Target, glycerol dehydrogenase from Lentilactobacillus (possibly a single domain): MLHGERVAYGNLVQLSLEKHFEEIQVLLKLYGTLKLPRSLKELGFKAPSEKLVHQIAAETVTPEKAIHLLPFKVTEPAVAEAISRLEEITDKYKTSVTINN

Starting binder, a 63-residue minibinder: SEIEEIMAALFNYEAKKKLNKKLEKKAEEEGASEEAKTAIKTLLKRAEKNQKVIDKALKKQQQ

Structure prediction before any mutation:
């Protein structure tokens, strides 16, 4: 069993934050096969909302977090955008798979 | 607490190192594309690099 489904989701958020979208695309099929979460709904949130996205973003970048020790800035808007982009990418992938069947 | 657990995981590079090693093995077992295997290897390298930067910065705070 893979350690931490939430850590696996974090891989995709990190890629979205860094705008490595092709890397996300090539991982979506594998994540589906391994039943790893690709969206907030797959993480277990029944009706994820814009409010939830912003709450997660705000709480992940509080001043004490170790991420601020890295040589690049991680801001609340950037994290919120990264999560929102990942939601859209995953939705488009799921729609594409459904249509092509 | 669900949000708290997500926050703890999103930028936890030590946990990402461990996960990505396991994920690399699972990708091979599932016959994932070479692009997917390469993406996982890159994620592992980035997690290792980022954790090293964090560890170095934390040691500097102790000076």
């Amino acid at each position: 069993m893979l350690h931490g489904e939430r850590v696996a989701y974090g891989n995709l958020v990190q890629l979205s934050l860094e705008k490595h979208f092709e890397e996300i695309q090539v991982l979506l099929k594998l994540y589906g096969t391994l039943k790893l979460p690709r969206s907030l709904k797959e993480l277990g949130f029944k009706a994820p909302s814009e409010k939830l996205v912003h709450q997660i973003a705000a709480e992940t970048v509080t001043p004490e977090k170790a991420i601020h020790l890295l040589p690049f800035k991680v801001t609340e808007p950037a994290v919120a955008e990264a999560i929102s982009r990942l939601e859209e990418i995953t939705d488009k992938y799921k729609t594409s798979v459904t249509i092509n069947n | 607490s669900e949000i708290e657990e997500i926050m703890a995981a999103l930028f936890n590079y030590e946990a990402k190192k461990k996960l990505n090693k396991k994920l690399e093995k699972k990708a091979e077992e599932e016959g994932a594309s070479e692009e997917a295997k390469t993406a996982i290897k890159t994620l592992l390298k980035r997690a290792e690099k980022n954790q090293k930067v964090i560890d170095k910065a934390l040691k500097k705070q102790q000076q």

The site is a broad, mostly helical surface. The binder's first helix lies against target R6, F45 and I56, and the following loop sets F11 among target Q14, L17, T60, I67 and V79. The second helix crosses target V7, N11 and L34, and the third runs from target V26 past the acidic E23 and E18 to L69 and L70. None of these binders has been made or tested, so all structures and binding effects are predictions. Each variant is built on the baseline, the best design so far, and compared with it.

Y13L+K22V+R46Y is predicted to bind far worse. Binder Y13 hydrogen-bonds to target Q14 and leans on L70, whereas leucine keeps neither contact. Tyrosine at 46 trades the salt bridges to target E18 and E23 for a hydrogen bond to H20. Position 22 stays off the interface. Either loss could matter, and the variant cannot separate them.

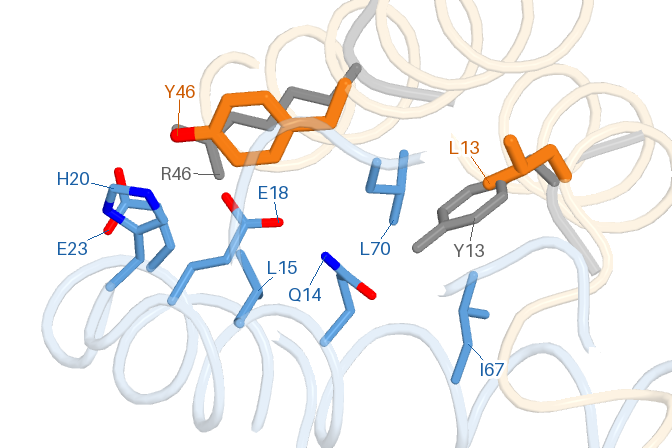
R46Y and Y13L near target Q14, E18, H20, E23 and L70, with old side chains gray, new ones orange and target residues blue. In every panel, a dashed line is a polar contact in that particular model; the text counts only contacts that most of the models share.

E5Y+A36L+A39M ranks worse. Y5 stays against target R6 without the salt bridge, while the larger L36 and M39 add contact with target V26, and L36 with L30. Binder E30, A32 and E35 lose contacts around the same patch, so the extra bulk may displace existing packing.

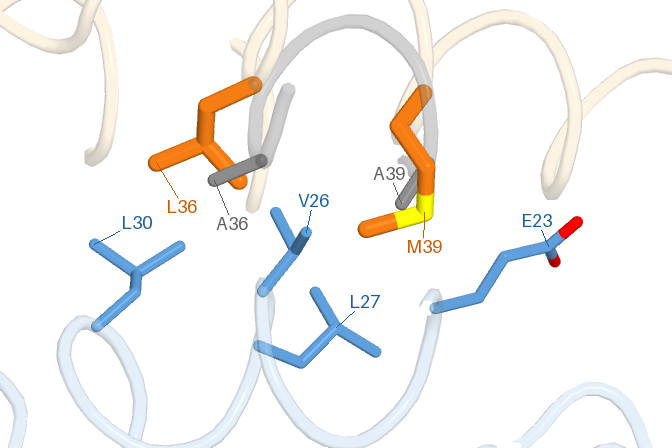
A39M and A36L beside target E23, V26, L27 and L30.

L23K is much less likely to bind, by the model, which cannot place this binder reliably. The original leucine only grazes target N11, L30, Y31, L34 and L36. A charge plausibly sits badly in such nonpolar surroundings, but there are no trustworthy new contacts to check.

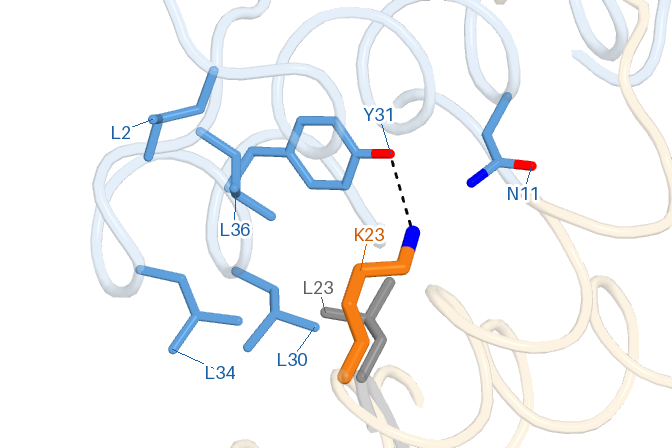
L23K with target N11, L30, Y31, L34 and L36.

With L10V+F11L+A57P, predicted binding is much weaker. V10 loses target Y9. L11 touches only target K65 and I67, leaving most of the phenylalanine's pocket. Proline at 57 draws away from target L69 and may also distort the third helix.

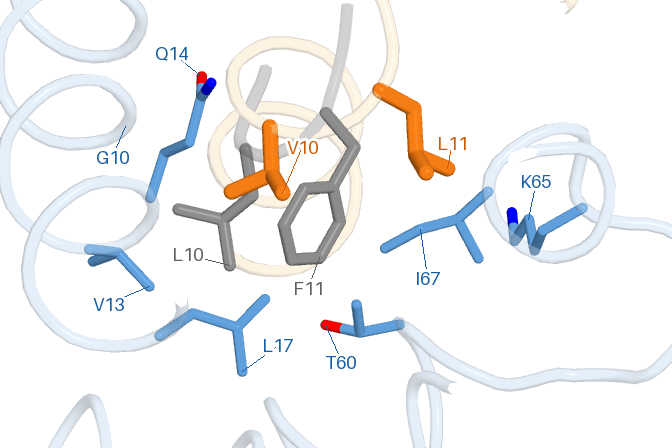
F11L and L10V among target V13, Q14, L17, T60, K65 and I67.

E5M is predicted to be neutral. Methionine still lies along target R6 but cannot pair with its charge, which suggests that this salt bridge adds little.

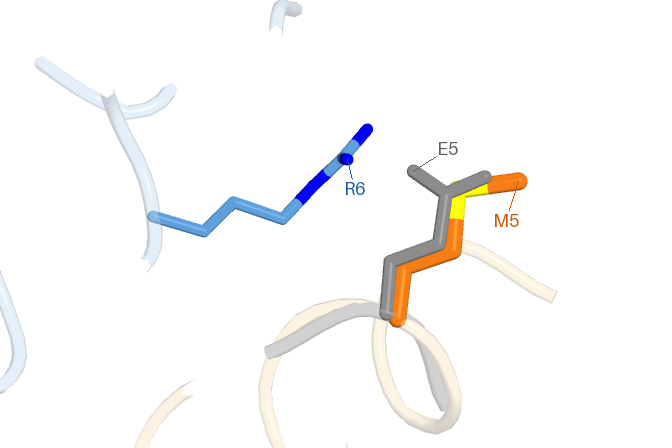
E5M next to target R6.

E35K+N50D+L58E ranks far worse. K35 gains a salt bridge to target E22, and D50 and E58 still touch target L70 and L69, but binder Y13 loses Q14. Likely liabilities are an acid at 50, near target E18, and another against the nonpolar L69, though neither is tried alone.

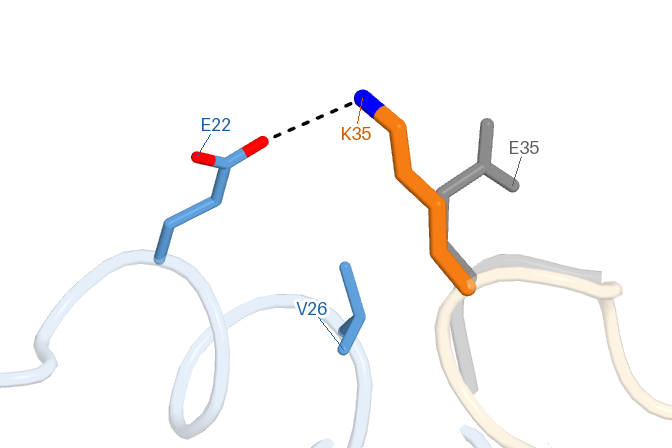
E35K beside target E22 and V26.

The model makes F11Y+A57G+L58F less likely to bind. Y11 hydrogen-bonds to target E18 and reaches L70, F72 and V74, but leaves T60 and V79. Glycine at 57 gives up most contact with target L69, which F58 still meets. The shifted ring or the helix-weakening glycine could be responsible.

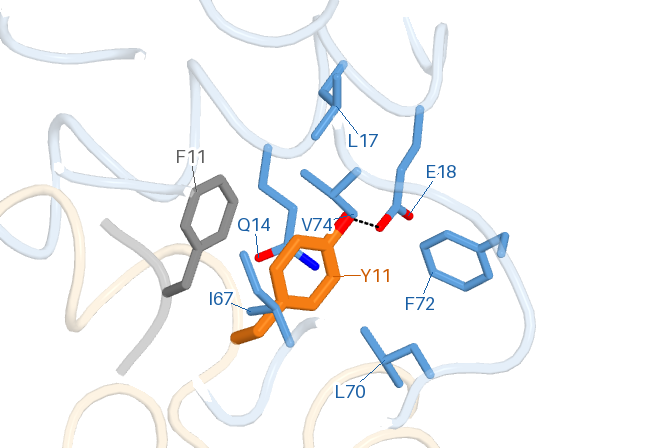
F11Y among target Q14, L17, E18, I67, L70, F72 and V74.

F11W+K22T+Q61W is predicted to be strongly deleterious. W11 keeps much of the pocket and hydrogen-bonds to the backbone of target T60, but both it and binder Y13 lose target Q14. Positions 22 and 61 have little or no contact before or after. The larger ring may fit awkwardly, though the other swaps could affect the binder's fold.

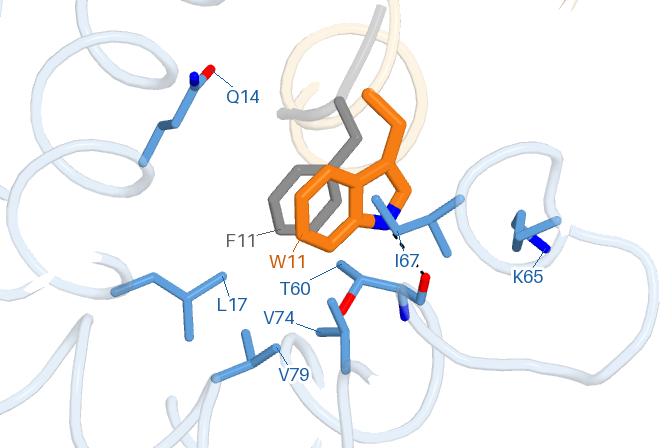
F11W among target Q14, L17, T60, I67, V74 and V79.

K26R ranks about the same. Arginine rests against target L34 as lysine does, with the same charge and a similar aliphatic stem.

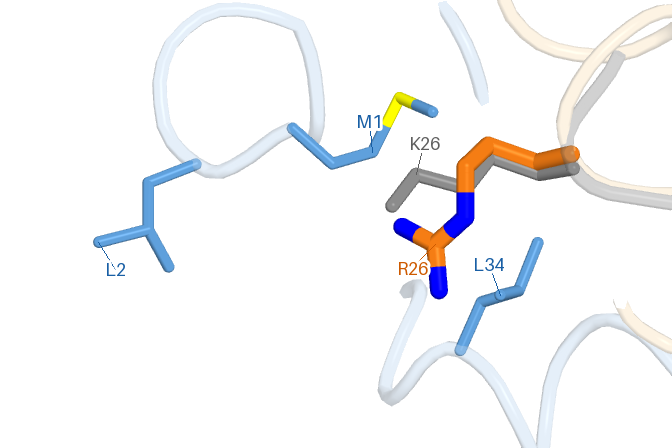
K26R near target M1, L2 and L34.

F11T, on its own, is predicted to bind much worse. Threonine retains target T60 and I67 but loses Q14, L17 and V79, and neighboring binder L10 and Y13 lose contacts too. The pocket appears to need a longer nonpolar side chain.

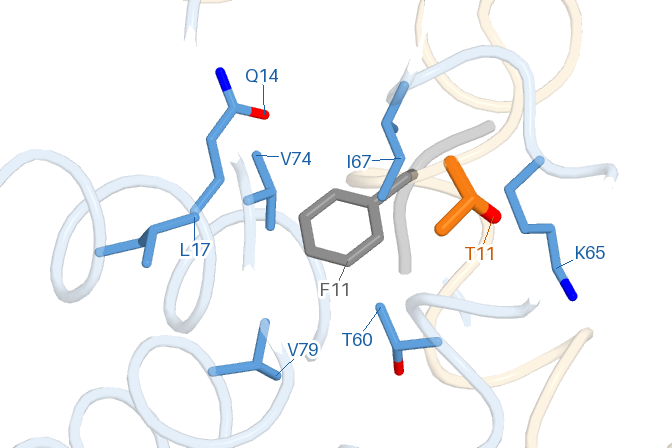
F11T with target Q14, L17, T60, I67 and V79.

For N20Q, predicted binding is weaker. Binder N20 hydrogen-bonds to target N11, while glutamine makes no lasting contact, and packing shifts along the first helix. The amide is the same, so the extra methylene probably puts it out of position.

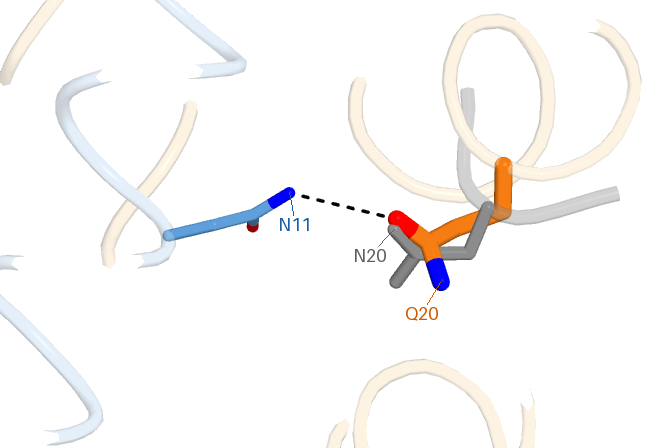
N20Q opposite target N11.

F11Q ranks far worse. Glutamine touches only target K65 and I67, abandoning Q14, L17, T60 and V79. It is longer than threonine, but its polar end seems a poor match for this largely hydrophobic pocket.

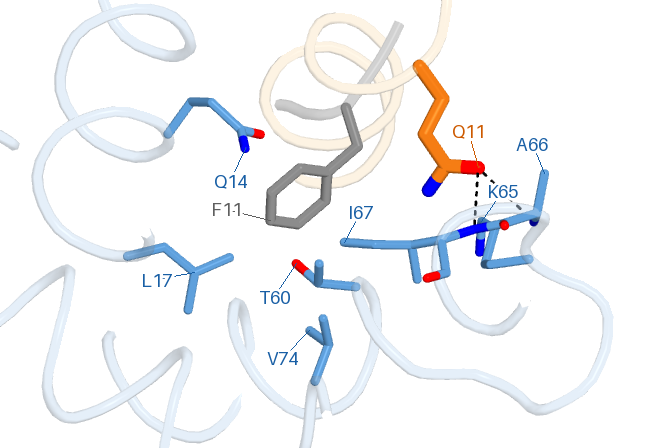
F11Q with target Q14, L17, T60, K65 and I67.

L43V makes the binder much less likely to bind, by the model. Valine meets the same target residues, N11 and L15, so the contacts do not explain the drop. A shorter, β-branched side chain may fill the space less well or weaken the helix.

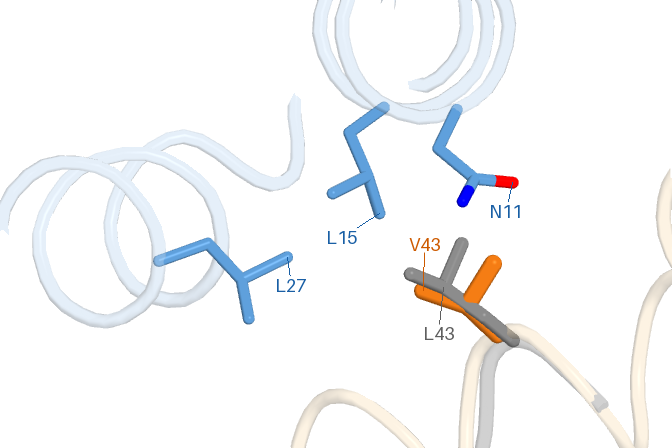
Binder swap L43V beside target N11, L15 and L27.

N50R is predicted to be beneficial and becomes the baseline. Arginine keeps the contact with target L70 and adds a salt bridge to E18. Binder R46 lets go of E18 and H20 but keeps E23, so each acid now has its own arginine. A long cation appears to suit this spot, laying its stem on the leucine and its tip at the acid.

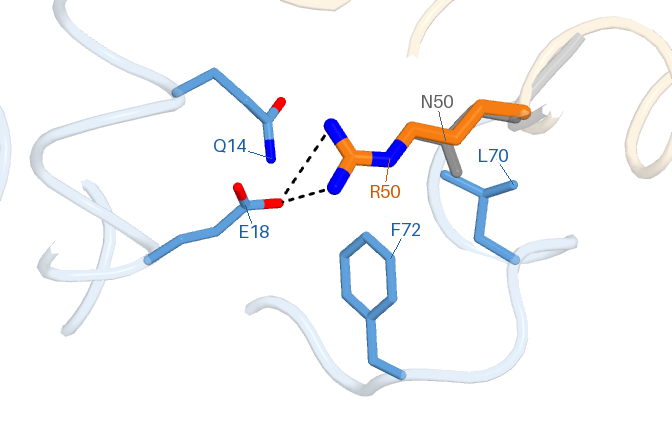
N50R with target Q14, E18, L70 and F72.

On the new baseline, E5W+F11T+I54F ranks far worse. W5 exchanges the salt bridge with target R6 for added contact with M1, F54 loses target L70, and T11 holds only K65 and I67. F11T is already strongly deleterious alone in the predictions, so little can be concluded about the other swaps.

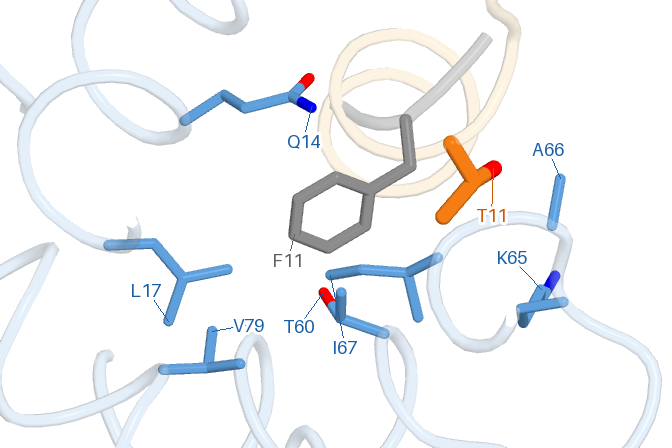
F11T with target Q14, L17, T60, K65, I67 and V79.

L23E is predicted to bind worse. Glutamate makes more definite contact than leucine, hydrogen-bonding to target Y31 and touching L36, while binder E30 and A32 lose target L34 and L30. With both charges now tried, the likely lesson is that this position prefers a nonpolar residue.

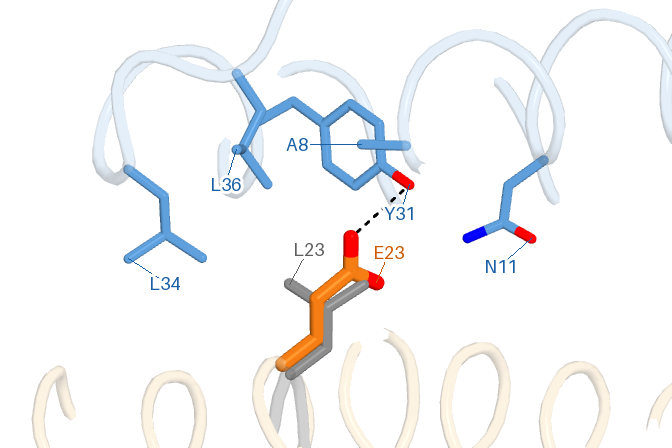
L23E near target N11, Y31, L34 and L36.

I6L+M7A+K26R ranks better, and all three swaps are carried forward. L6 keeps target R6 and F45 and extends to target L43 and I56. A7 gives up I56 but stays against E59 and T60, and R26 still meets L34. Binder E4 comes close to target E59, a like-charge pairing that the design tolerates. K26R alone is neutral in the earlier comparison, so repacking of the first helix is the likelier source of the gain, though positions 6 and 7 cannot be separated.

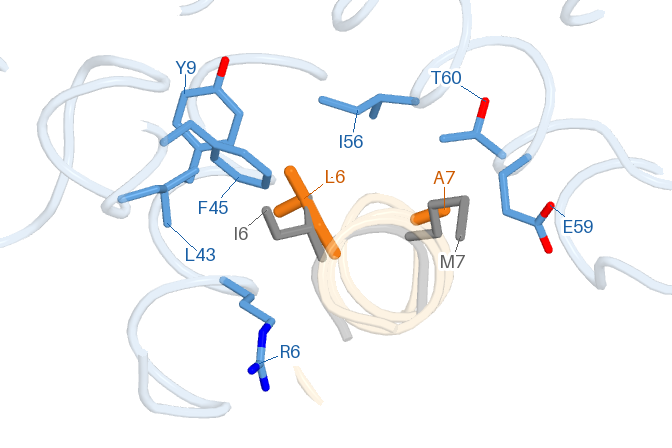
I6L and M7A against target R6, L43, F45, I56, E59 and T60.

L10I+F11M+A57Q leaves predicted binding about unchanged, and the baseline stays. I10 moves from target Y9 and T60 to G10 and V13, and Q57 keeps L69. M11 holds target T60 and I67 and reaches V74, but loses Q14, L17 and V79. Binder K16 takes over from Y13 in hydrogen-bonding to target Q14. A long, flexible hydrophobe can apparently stand in for phenylalanine, at least alongside these swaps.

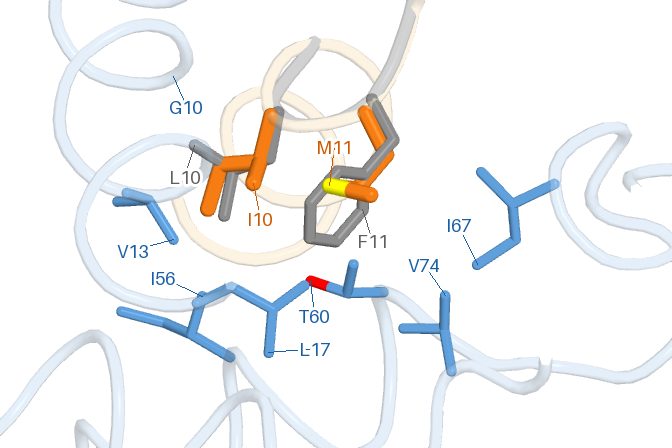
F11M and L10I among target G10, V13, L17, T60, I67 and V74.

A15Q is predicted to be neutral and is not kept. Glutamine retains target V7 and adds a hydrogen bond to H3, which may do little more than replace bonds to water.

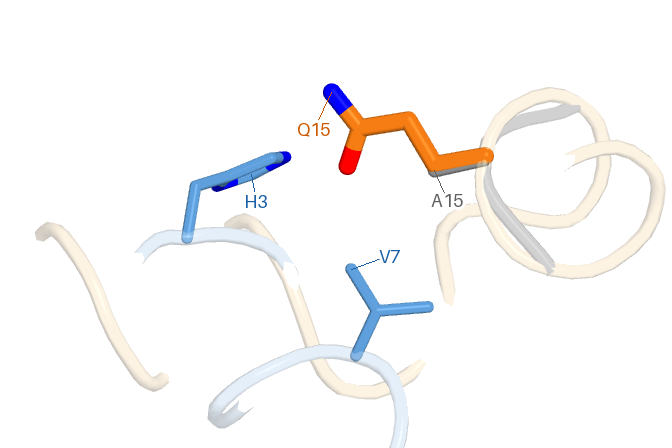
A15Q beside target H3 and V7.

The best design carries I6L+M7A+K26R+N50R. It ranks far better than the start, and its modelled interface is confident.

Final binder: SEIEELAAALFNYEAKKKLNKKLEKRAEEEGASEEAKTAIKTLLKRAEKRQKVIDKALKKQQQ

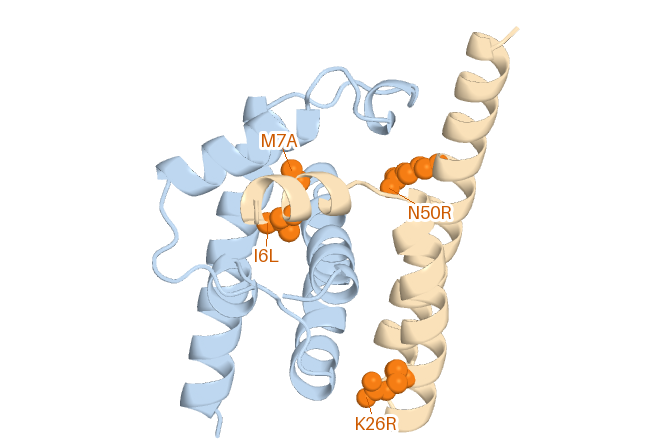
The final complex, with the target pale blue, the binder pale orange and the side chains that differ from the start as orange spheres.

The predictions favor a large hydrophobic side chain at binder position 11, in the pocket around target L17, T60, I67 and V79. Phenylalanine is the best supported, methionine is tolerated in one combination, and threonine and glutamine are costly. They also favor leucine at binder 43 against target N11 and L15, a nonpolar residue at 23, and asparagine at 20 to meet target N11. Arginine at 50 suits target E18 and L70, with binder R46 paired to target E23. On the first helix, leucine at 6 together with alanine at 7 suits the patch around target F45 and I56. Binder positions 5, 15 and 26 accept some change.

The changes to avoid are a small or polar residue at 11, a charge at 23, valine at 43 and glutamine at 20. Removing Y13 or R46, adding bulk at 36 and 39, and placing acids at 50 and 58 are suspect, though seen only in combinations. An added hydrogen bond or salt bridge does not by itself promise stronger predicted binding, and the model favors keeping the nonpolar packing intact around it.